The target is bacterial phosphopantetheine adenylyltransferase, an enzyme of coenzyme A biosynthesis. The site combines an exposed strand, a neighbouring helix with aromatic side chains, and the surrounding loops.

Target sequence: MKVAVYPGSFDPITYGHMDIAKRALKVFDRLIILISINPSKKTMFTPEERVEMVKEALKPCIDKIEVVISNELSVKATKQLGATHLIRGLRAMTDFEYEFQLTHTNRVIEKEIDSVFFMTDNKYSFLSSTTVKEIALFKGELGPFVPDFIEKIIKEKLNY

Starting minibinder, 64 residues: MSEEERALRQIREGFEFFKEAWLAYLRGEDDDDDEEEELFRSPNARLFRSSGEDFTLILIIRNN

The predicted pose of the binder on its target:
């Protein structure tokens, strides 16, 4: 059984995240969605809100998914959860030098954890939670970027 | 060259191959003949391409 961890803020989860999760499940038997907590980072949603949004967004494959909250370094949490692979999605705007340096750091911290990188679908190459939040600040259309139920949650939170 | 230095070089090469394969795809230069192909292989880095219905690049960084 091959288990991978997909870490991120997921604030909120986007179609880009969902694309990477689906691609990962073509390679891995199970996927743990790791909702990372960074106390110094301001988020739109609580960790618990993000858990529920992820579960709903990935409902078609929920039997292969676990959703976990963690304040540990992602590679440490990966080992603690009994997984062997840490997943990252790469976009056209990706800083590849940063990704290389992060990979080196993770090798030093946890030698037993492999890193796996997936290219996003071209239509999501520039999509991030930050992009979604920026568009939402101006009450813009979110449908191209997140499922309808997430767009509704965002609109209610921001009083569109 | 130390074992760690060699590993880092191989990992960097993997990222470089990933970037070049992605750029080729974005320019419409992908190969239609293969459904699945290993584009780069070394002890610490492997890059795979799938070019069927859903184009996919997968870079695996392995620790030894």
């Amino acid at each position: 059984m091959k288990v991978a961890v997909y870490p991120g803020s997921f604030d909120p989860i986007t179609y880009g995240h969902m694309d990477i999760a689906k691609r990962a499940l073509k390679v891995f038997d199970r996927l743990i969605i790791l909702i990372s907590i960074n106390p110094s980072k301001k988020t739109m949603f609580t960790p618990e809100e993000r858990v529920e949004m992820v579960k709903e967004a990935l409902k078609p494959c929920i039997d292969k998914i676990e959703v976990v909250i963690s304040n540990e370094l992602s590679v440490k949490a990966t080992k603690q959860l009994g997984a062997t692979h840490l997943i990252r999605g790469l976009r056209a705007m990706t800083d590849f030098e940063y990704e290389f340096q992060l990979t080196h750091t993770n090798r030093v911290i946890e030698k037993e954890i492999d890193s796996v990188f997936f290219m996003t679908d071209n239509k999501y190459s520039f999509l991030s939670s930050t992009t979604v939040k920026e568009i939402a600040l101006f009450k813009g259309e979110l449908g191209p970027f997140v499922p309808d139920f997430i767009e509704k949650i965002i609109k209610e939170k921001l009083n569109y | 060259m130390s074992e760690e230095e060699r590993a880092l070089r191989q990992i960097r090469e993997g990222f470089e191959f990933f970037k070049e394969a992605w750029l080729a795809y974005l320019r419409g230069e992908d190969d239609d003949d293969d459904e699945e192909e290993e584009l780069f292989r070394s002890p610490n880095a492997r890059l795979f391409r799938s070019s069927g219905e859903d184009f996919t690049l997968i870079l695996i960084i392995r620790n030894n």

The binder's first helix lies against target Phe96 and Phe100, while its third strand pairs with the backbone of target Ser115, Phe117 and Met119. All structures here are modelled, and every binding outcome is a prediction drawn from them, not a measurement.

The E4Q+T56Y+I58M mutant is predicted to bind about as well as the starting design, which remains the incumbent, or best so far. The binder loses a salt bridge to target Arg107 and a hydrogen bond to target Arg23, while its Met58 reaches target Val27 and Val116. The added packing may offset the polar losses.

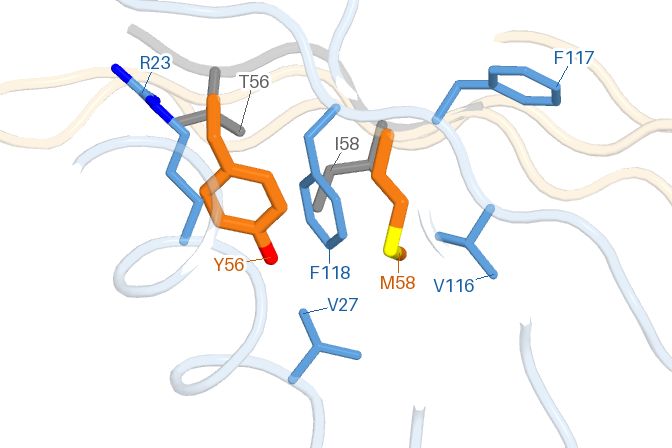
I58M and T56Y near target Arg23, Val27 and Phe118, with old side chains gray, new ones orange and target residues blue. Here and below, any dashes link polar atoms that lie close in one sampled model; the description keeps to bonds found in a majority of the models.

F15R+N63Y renders the binder far less potent in predicted binding, with no reliable pose. In the incumbent, Phe15 sits among target Phe96, Phe100 and Phe117, and Asn63 hydrogen-bonds to target Arg107 and nearby backbone. Burying a charge or losing the amide could each be costly.

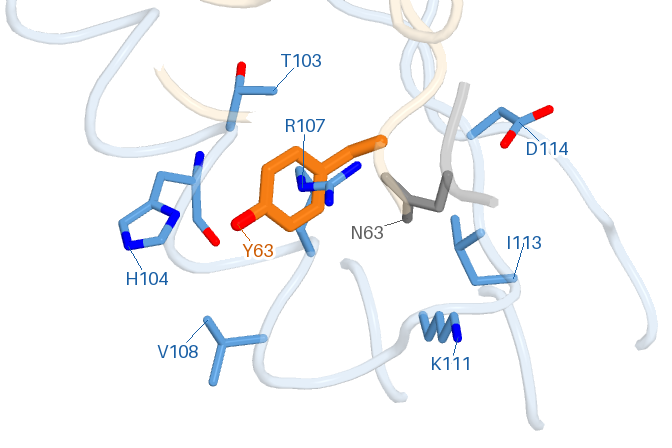
N63Y overlaid on the incumbent's pose, near target Arg107, Lys111 and Ile113.

With N44T+I61R+R62N, the binder is expected to associate far less readily than the incumbent, and its placement is uncertain. Binder Ile61 normally rests on target Thr103 and Phe117, where a long, charged arginine probably fits poorly, though both loop substitutions may contribute.

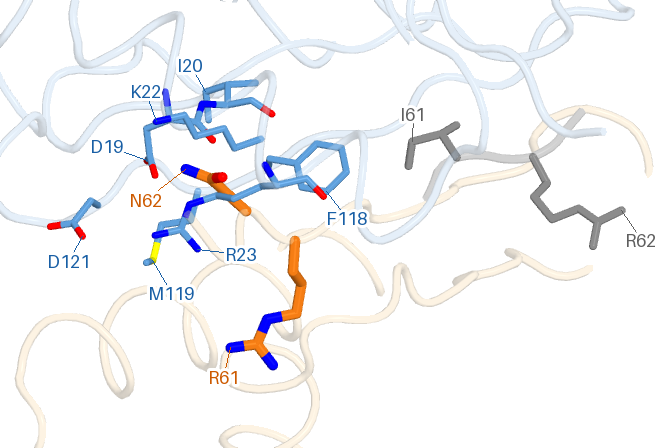
I61R and R62N overlaid on the incumbent's pose, with target Arg23, Phe118 and Met119.

F18V+W22F+L59I versus the incumbent: predicted binding is far weaker, and no dependable complex emerges. Binder Phe18 and Trp22 ordinarily cover target Leu90, Phe96 and Met119, and binder Leu59 lies on target Phe117. Shrinking both aromatics while reshaping the strand residue may leave this patch underfilled.

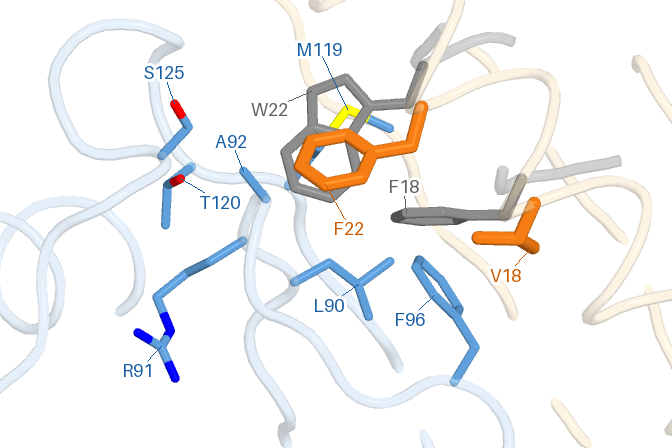
W22F and F18V beside target Leu90, Phe96 and Met119.

D54S+R62H+N63S makes the binder far less potent in the prediction, leaving its pose unresolved. The incumbent's Asp54 forms a salt bridge with target Lys26, and its Arg62 and Asn63 engage the target from Arg107 to Asp114. Serine may be too short to maintain these polar links.

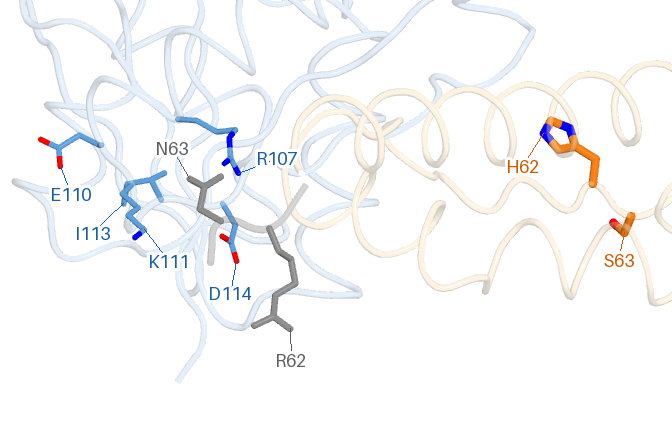
N63S and R62H overlaid on the incumbent's pose, near target Arg107, Lys111 and Asp114.

The A7L+I61Q mutant is predicted to associate far less readily, without a settled binding mode. Glutamine would put a polar group against target Thr103 and Phe117, where isoleucine packs. Binder Ala7 only grazes target Arg107, but crowding by leucine cannot be excluded.

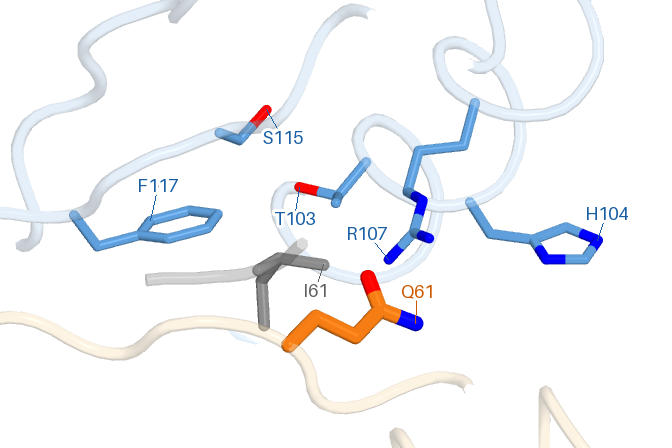
I61Q beside target Thr103, Ser115 and Phe117.

Against the incumbent, F15I+F18W+N64S is computed to bind far more weakly and cannot be placed reliably. Binder Asn64 has no lasting target contact, so the likelier cause is the redistribution of helix bulk over target Phe96 and its neighbours.

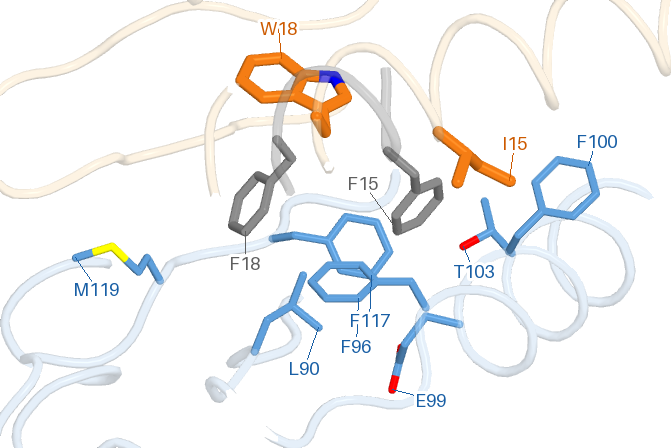
F15I and F18W overlaid on the incumbent's pose, near target Phe96, Phe100 and Met119.

F17A+I58A+I61V leaves predicted potency about equal, and the incumbent stays. Binder Ala58 still touches target Phe118, binder Val61 retains isoleucine's contacts, and position 17 remains off the interface. Smaller nonpolar residues seem tolerated here, despite some lost packing on target Leu90 and Met119.

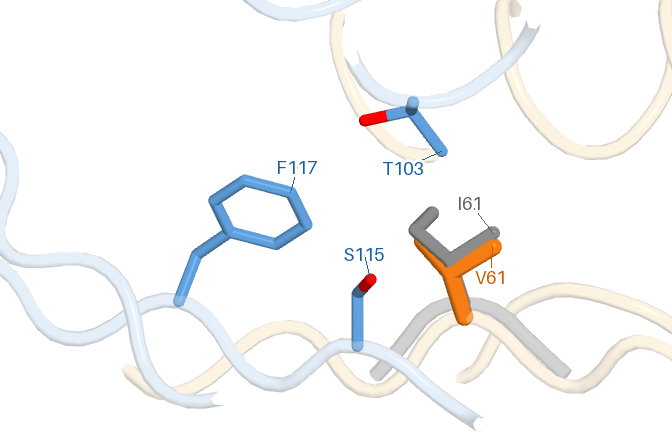
I61V beside target Thr103, Ser115 and Phe117.

With W22Y+E37K, the binder is predicted to associate more readily and becomes the incumbent. Its Tyr22 gives up tryptophan's packing on target Leu90, Ala92 and Phe96 but hydrogen-bonds to target Thr120, while its Tyr25 gains a bond to target Asn122. Binder Lys37 makes no steady contact, so a hydroxyl suited to this polar rim is the likelier explanation, though it is not tested alone.

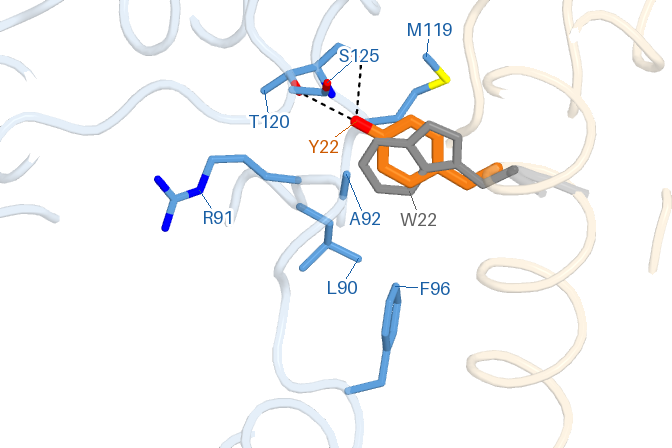
W22Y among target Arg91, Met119 and Thr120.

K19W+I58W is expected to render the binder far less potent than the new incumbent, and yields no trustworthy pose. Binder Lys19 and Ile58 ordinarily lie on target Phe96 and Phe118 respectively. One or both places may lack room for an indole ring.

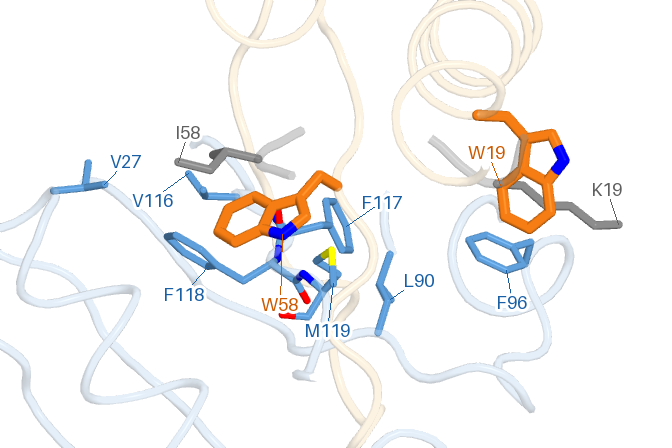
I58W and K19W overlaid on the incumbent's pose, near target Phe96 and Phe118.

Y25K+L57Y+I61V versus the incumbent: the mutant is predicted to bind tighter, and all three substitutions carry forward. Binder Lys25 hydrogen-bonds to target Asn122, and binder Tyr57 and Val61 preserve the strand pairing. Packing on target Met119 thins, while binder Tyr22 gains packing and a hydrogen bond at target Ala92. A better fit at the rim is plausible, but no single substitution can be credited.

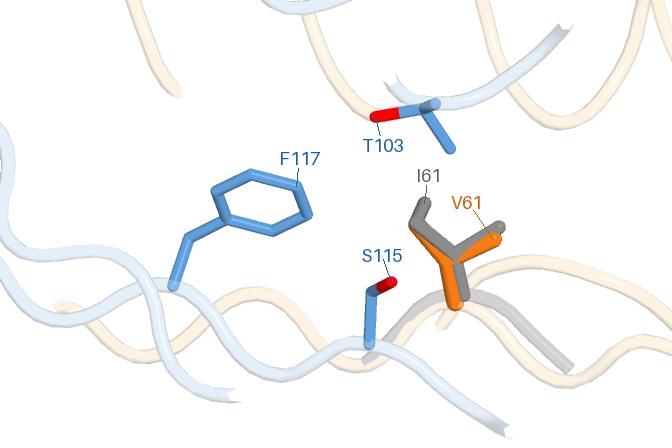
I61V with target Thr103, Ser115 and Phe117.

E4Y+Y22Q lowers predicted potency relative to the incumbent. Binder Tyr4 trades the salt bridge with target Arg107 for contact with target His104. Binder Gln22 hydrogen-bonds to the backbone of target Arg91 but loses the ring's packing on Arg91 and Ala92, suggesting that polarity alone may not suffice.

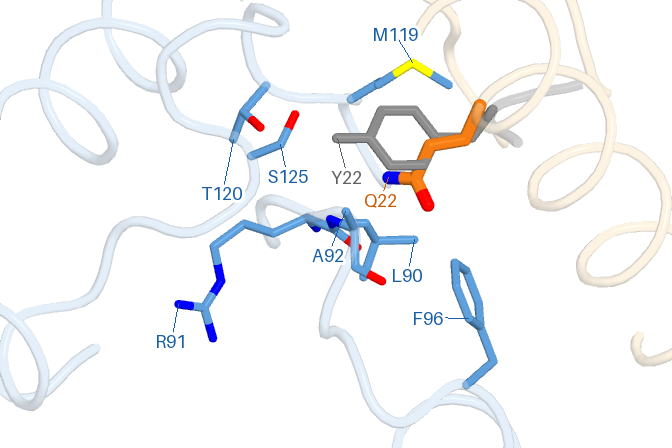
Y22Q beside target Arg91, Ala92 and Met119.

The F18L+R62K mutant is computed to associate more readily and takes over as incumbent. Binder Leu18 keeps target Met119 but drops phenylalanine's contacts with target Leu90, Phe96 and Phe117, while binder Lys62 rests on target Asp114 just as arginine does. These contacts do not explain the gain.

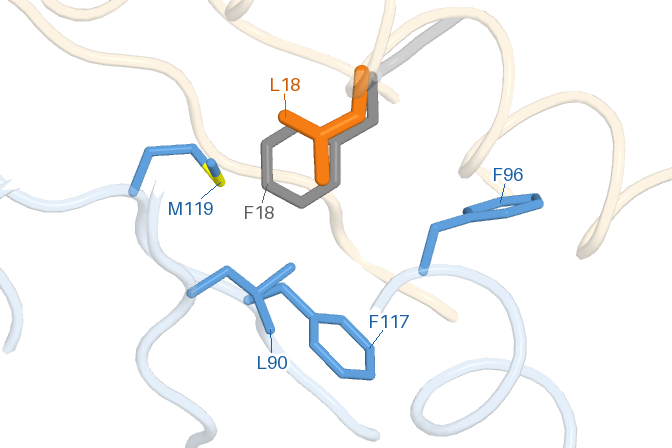
F18L near target Leu90, Phe96, Phe117 and Met119.

Set against this incumbent, L8F+F15L is predicted to bind far more weakly. Binder Phe8 adds contact with target Phe100, but binder Leu15 no longer reaches target Glu99 or Thr103. Leucine probably underfills the space the ring occupies, although extra bulk at position 8 could also hurt.

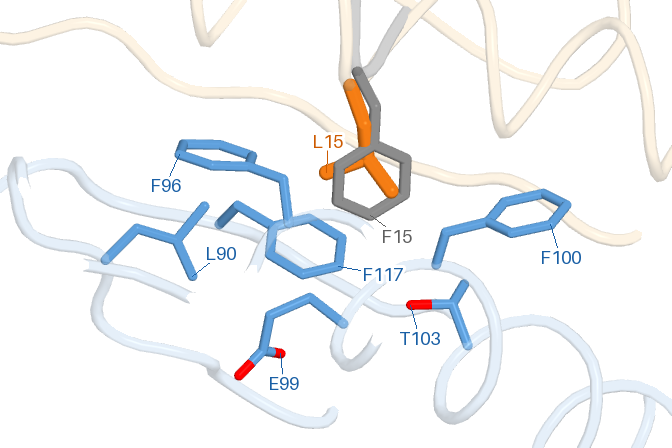
F15L among target Glu99, Phe100, Thr103 and Phe117.

R12Y+F15Q sharply reduces modelled potency, and the complex becomes uncertain. It removes binder Arg12, the salt-bridge partner of target Glu97, and offers a polar amide to target Phe100 and Phe117 in place of a ring. Either loss could matter.

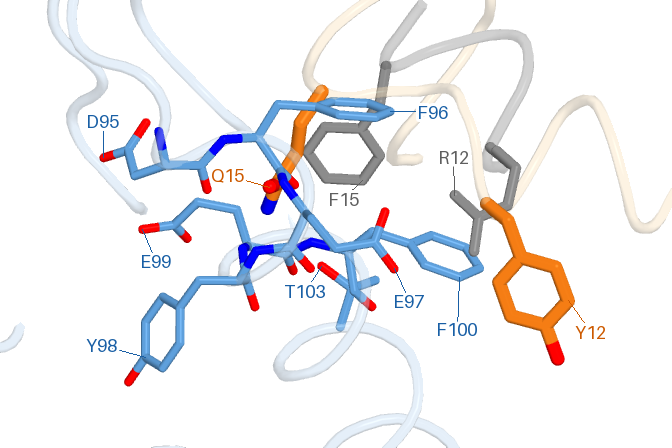
F15Q and R12Y overlaid on the incumbent's pose, near target Glu97, Phe100 and Thr103.

With E4W+D54N, the binder is expected to associate far less readily, with no credible pose to inspect. Tryptophan cannot replace the salt bridge from binder Glu4 to target Arg107. Binder Asp54 bonds to target Arg23 through its backbone, which asparagine could also do, but losing negative charge near both arginines may be unfavorable.

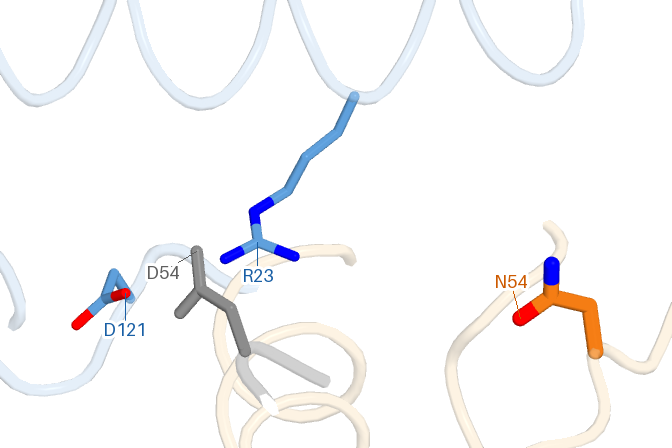
D54N overlaid on the incumbent's pose, near target Arg23 and Asp121.

Y22W+Y57L versus the incumbent: restoring these starting residues weakens predicted binding. Binder Leu57 regains packing on target Met119, but binder Trp22 lacks the hydrogen bond to target Thr120, and binder Lys25 loses its bond to target Asn122. This supports a role for polar contacts at the rim, without separating the two substitutions.

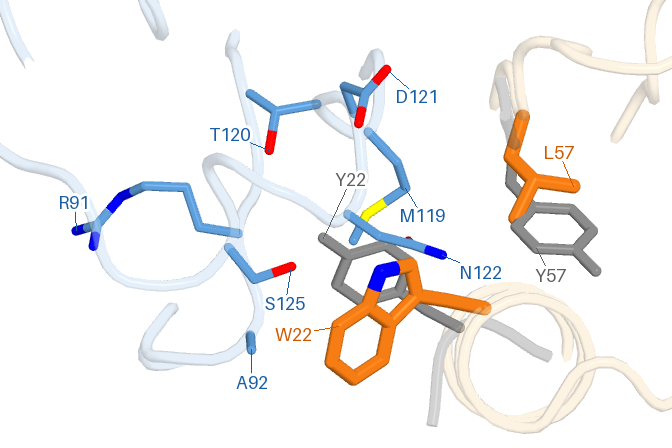
Y22W and Y57L near target Ala92, Met119, Thr120 and Asn122.

K19V+L26T is predicted to make the binder less potent. Its Val19 still meets target Phe96, whereas its Thr26 loses leucine's hold on target Ala92 and Asn122. Binder Lys25 also loses its hydrogen bond, and binder Phe15 its contact with target Thr103, so the helix may be seated less well.

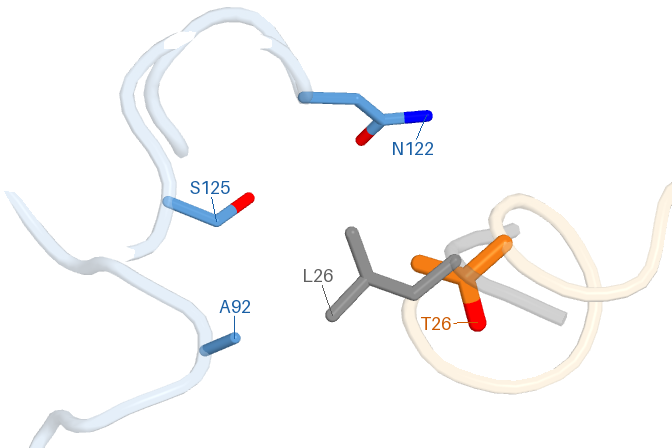
L26T near target Ala92, Asn122 and Ser125.

The best design overall is the incumbent established by F18L+R62K. It carries F18L+W22Y+Y25K+E37K+L57Y+I61V+R62K and is predicted to bind far better than the start, with a confidently modelled interface.

Final sequence: MSEEERALRQIREGFEFLKEAYLAKLRGEDDDDDEEKELFRSPNARLFRSSGEDFTYILIVKNN

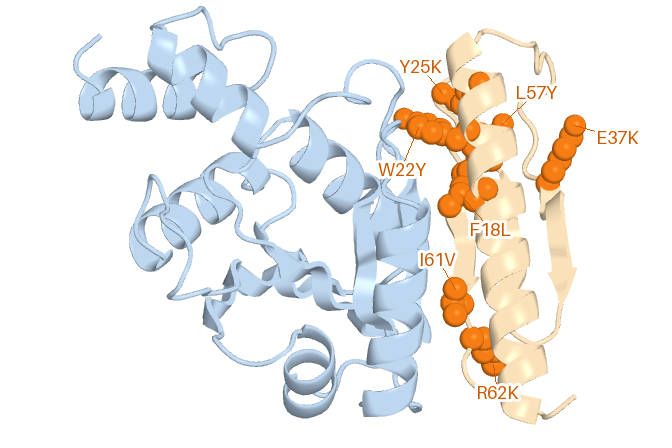
The final complex, with the target pale blue, the binder pale orange and side chains that differ from the start as orange spheres.

The predictions favor a binder with a hydrophobic centre, a paired strand and polar edges, though substitutions always come in groups, so individual preferences are inferred. At the centre, they favor binder Phe15 against target Phe100, Thr103 and Phe117: every mutant replacing it fares far worse. Leucine suffices at binder position 18. At the rim, binder Tyr22 supplies both a ring and a hydroxyl, while binder Lys25 and Leu26 engage target Asn122.

Binder positions 57, 59 and 61 pair through their backbones with target Met119, Phe117 and Ser115, with valine or isoleucine suiting position 61. The favored designs also keep binder Glu4 and Arg12 opposite target Arg107 and Glu97, binder Asp54 near target Arg23, and the hydrogen bonds of binder Asn63. The predictions argue against polar or charged residues at binder positions 15 and 61, shrinking 18 and 22 together, and placing tryptophans at both 19 and 58.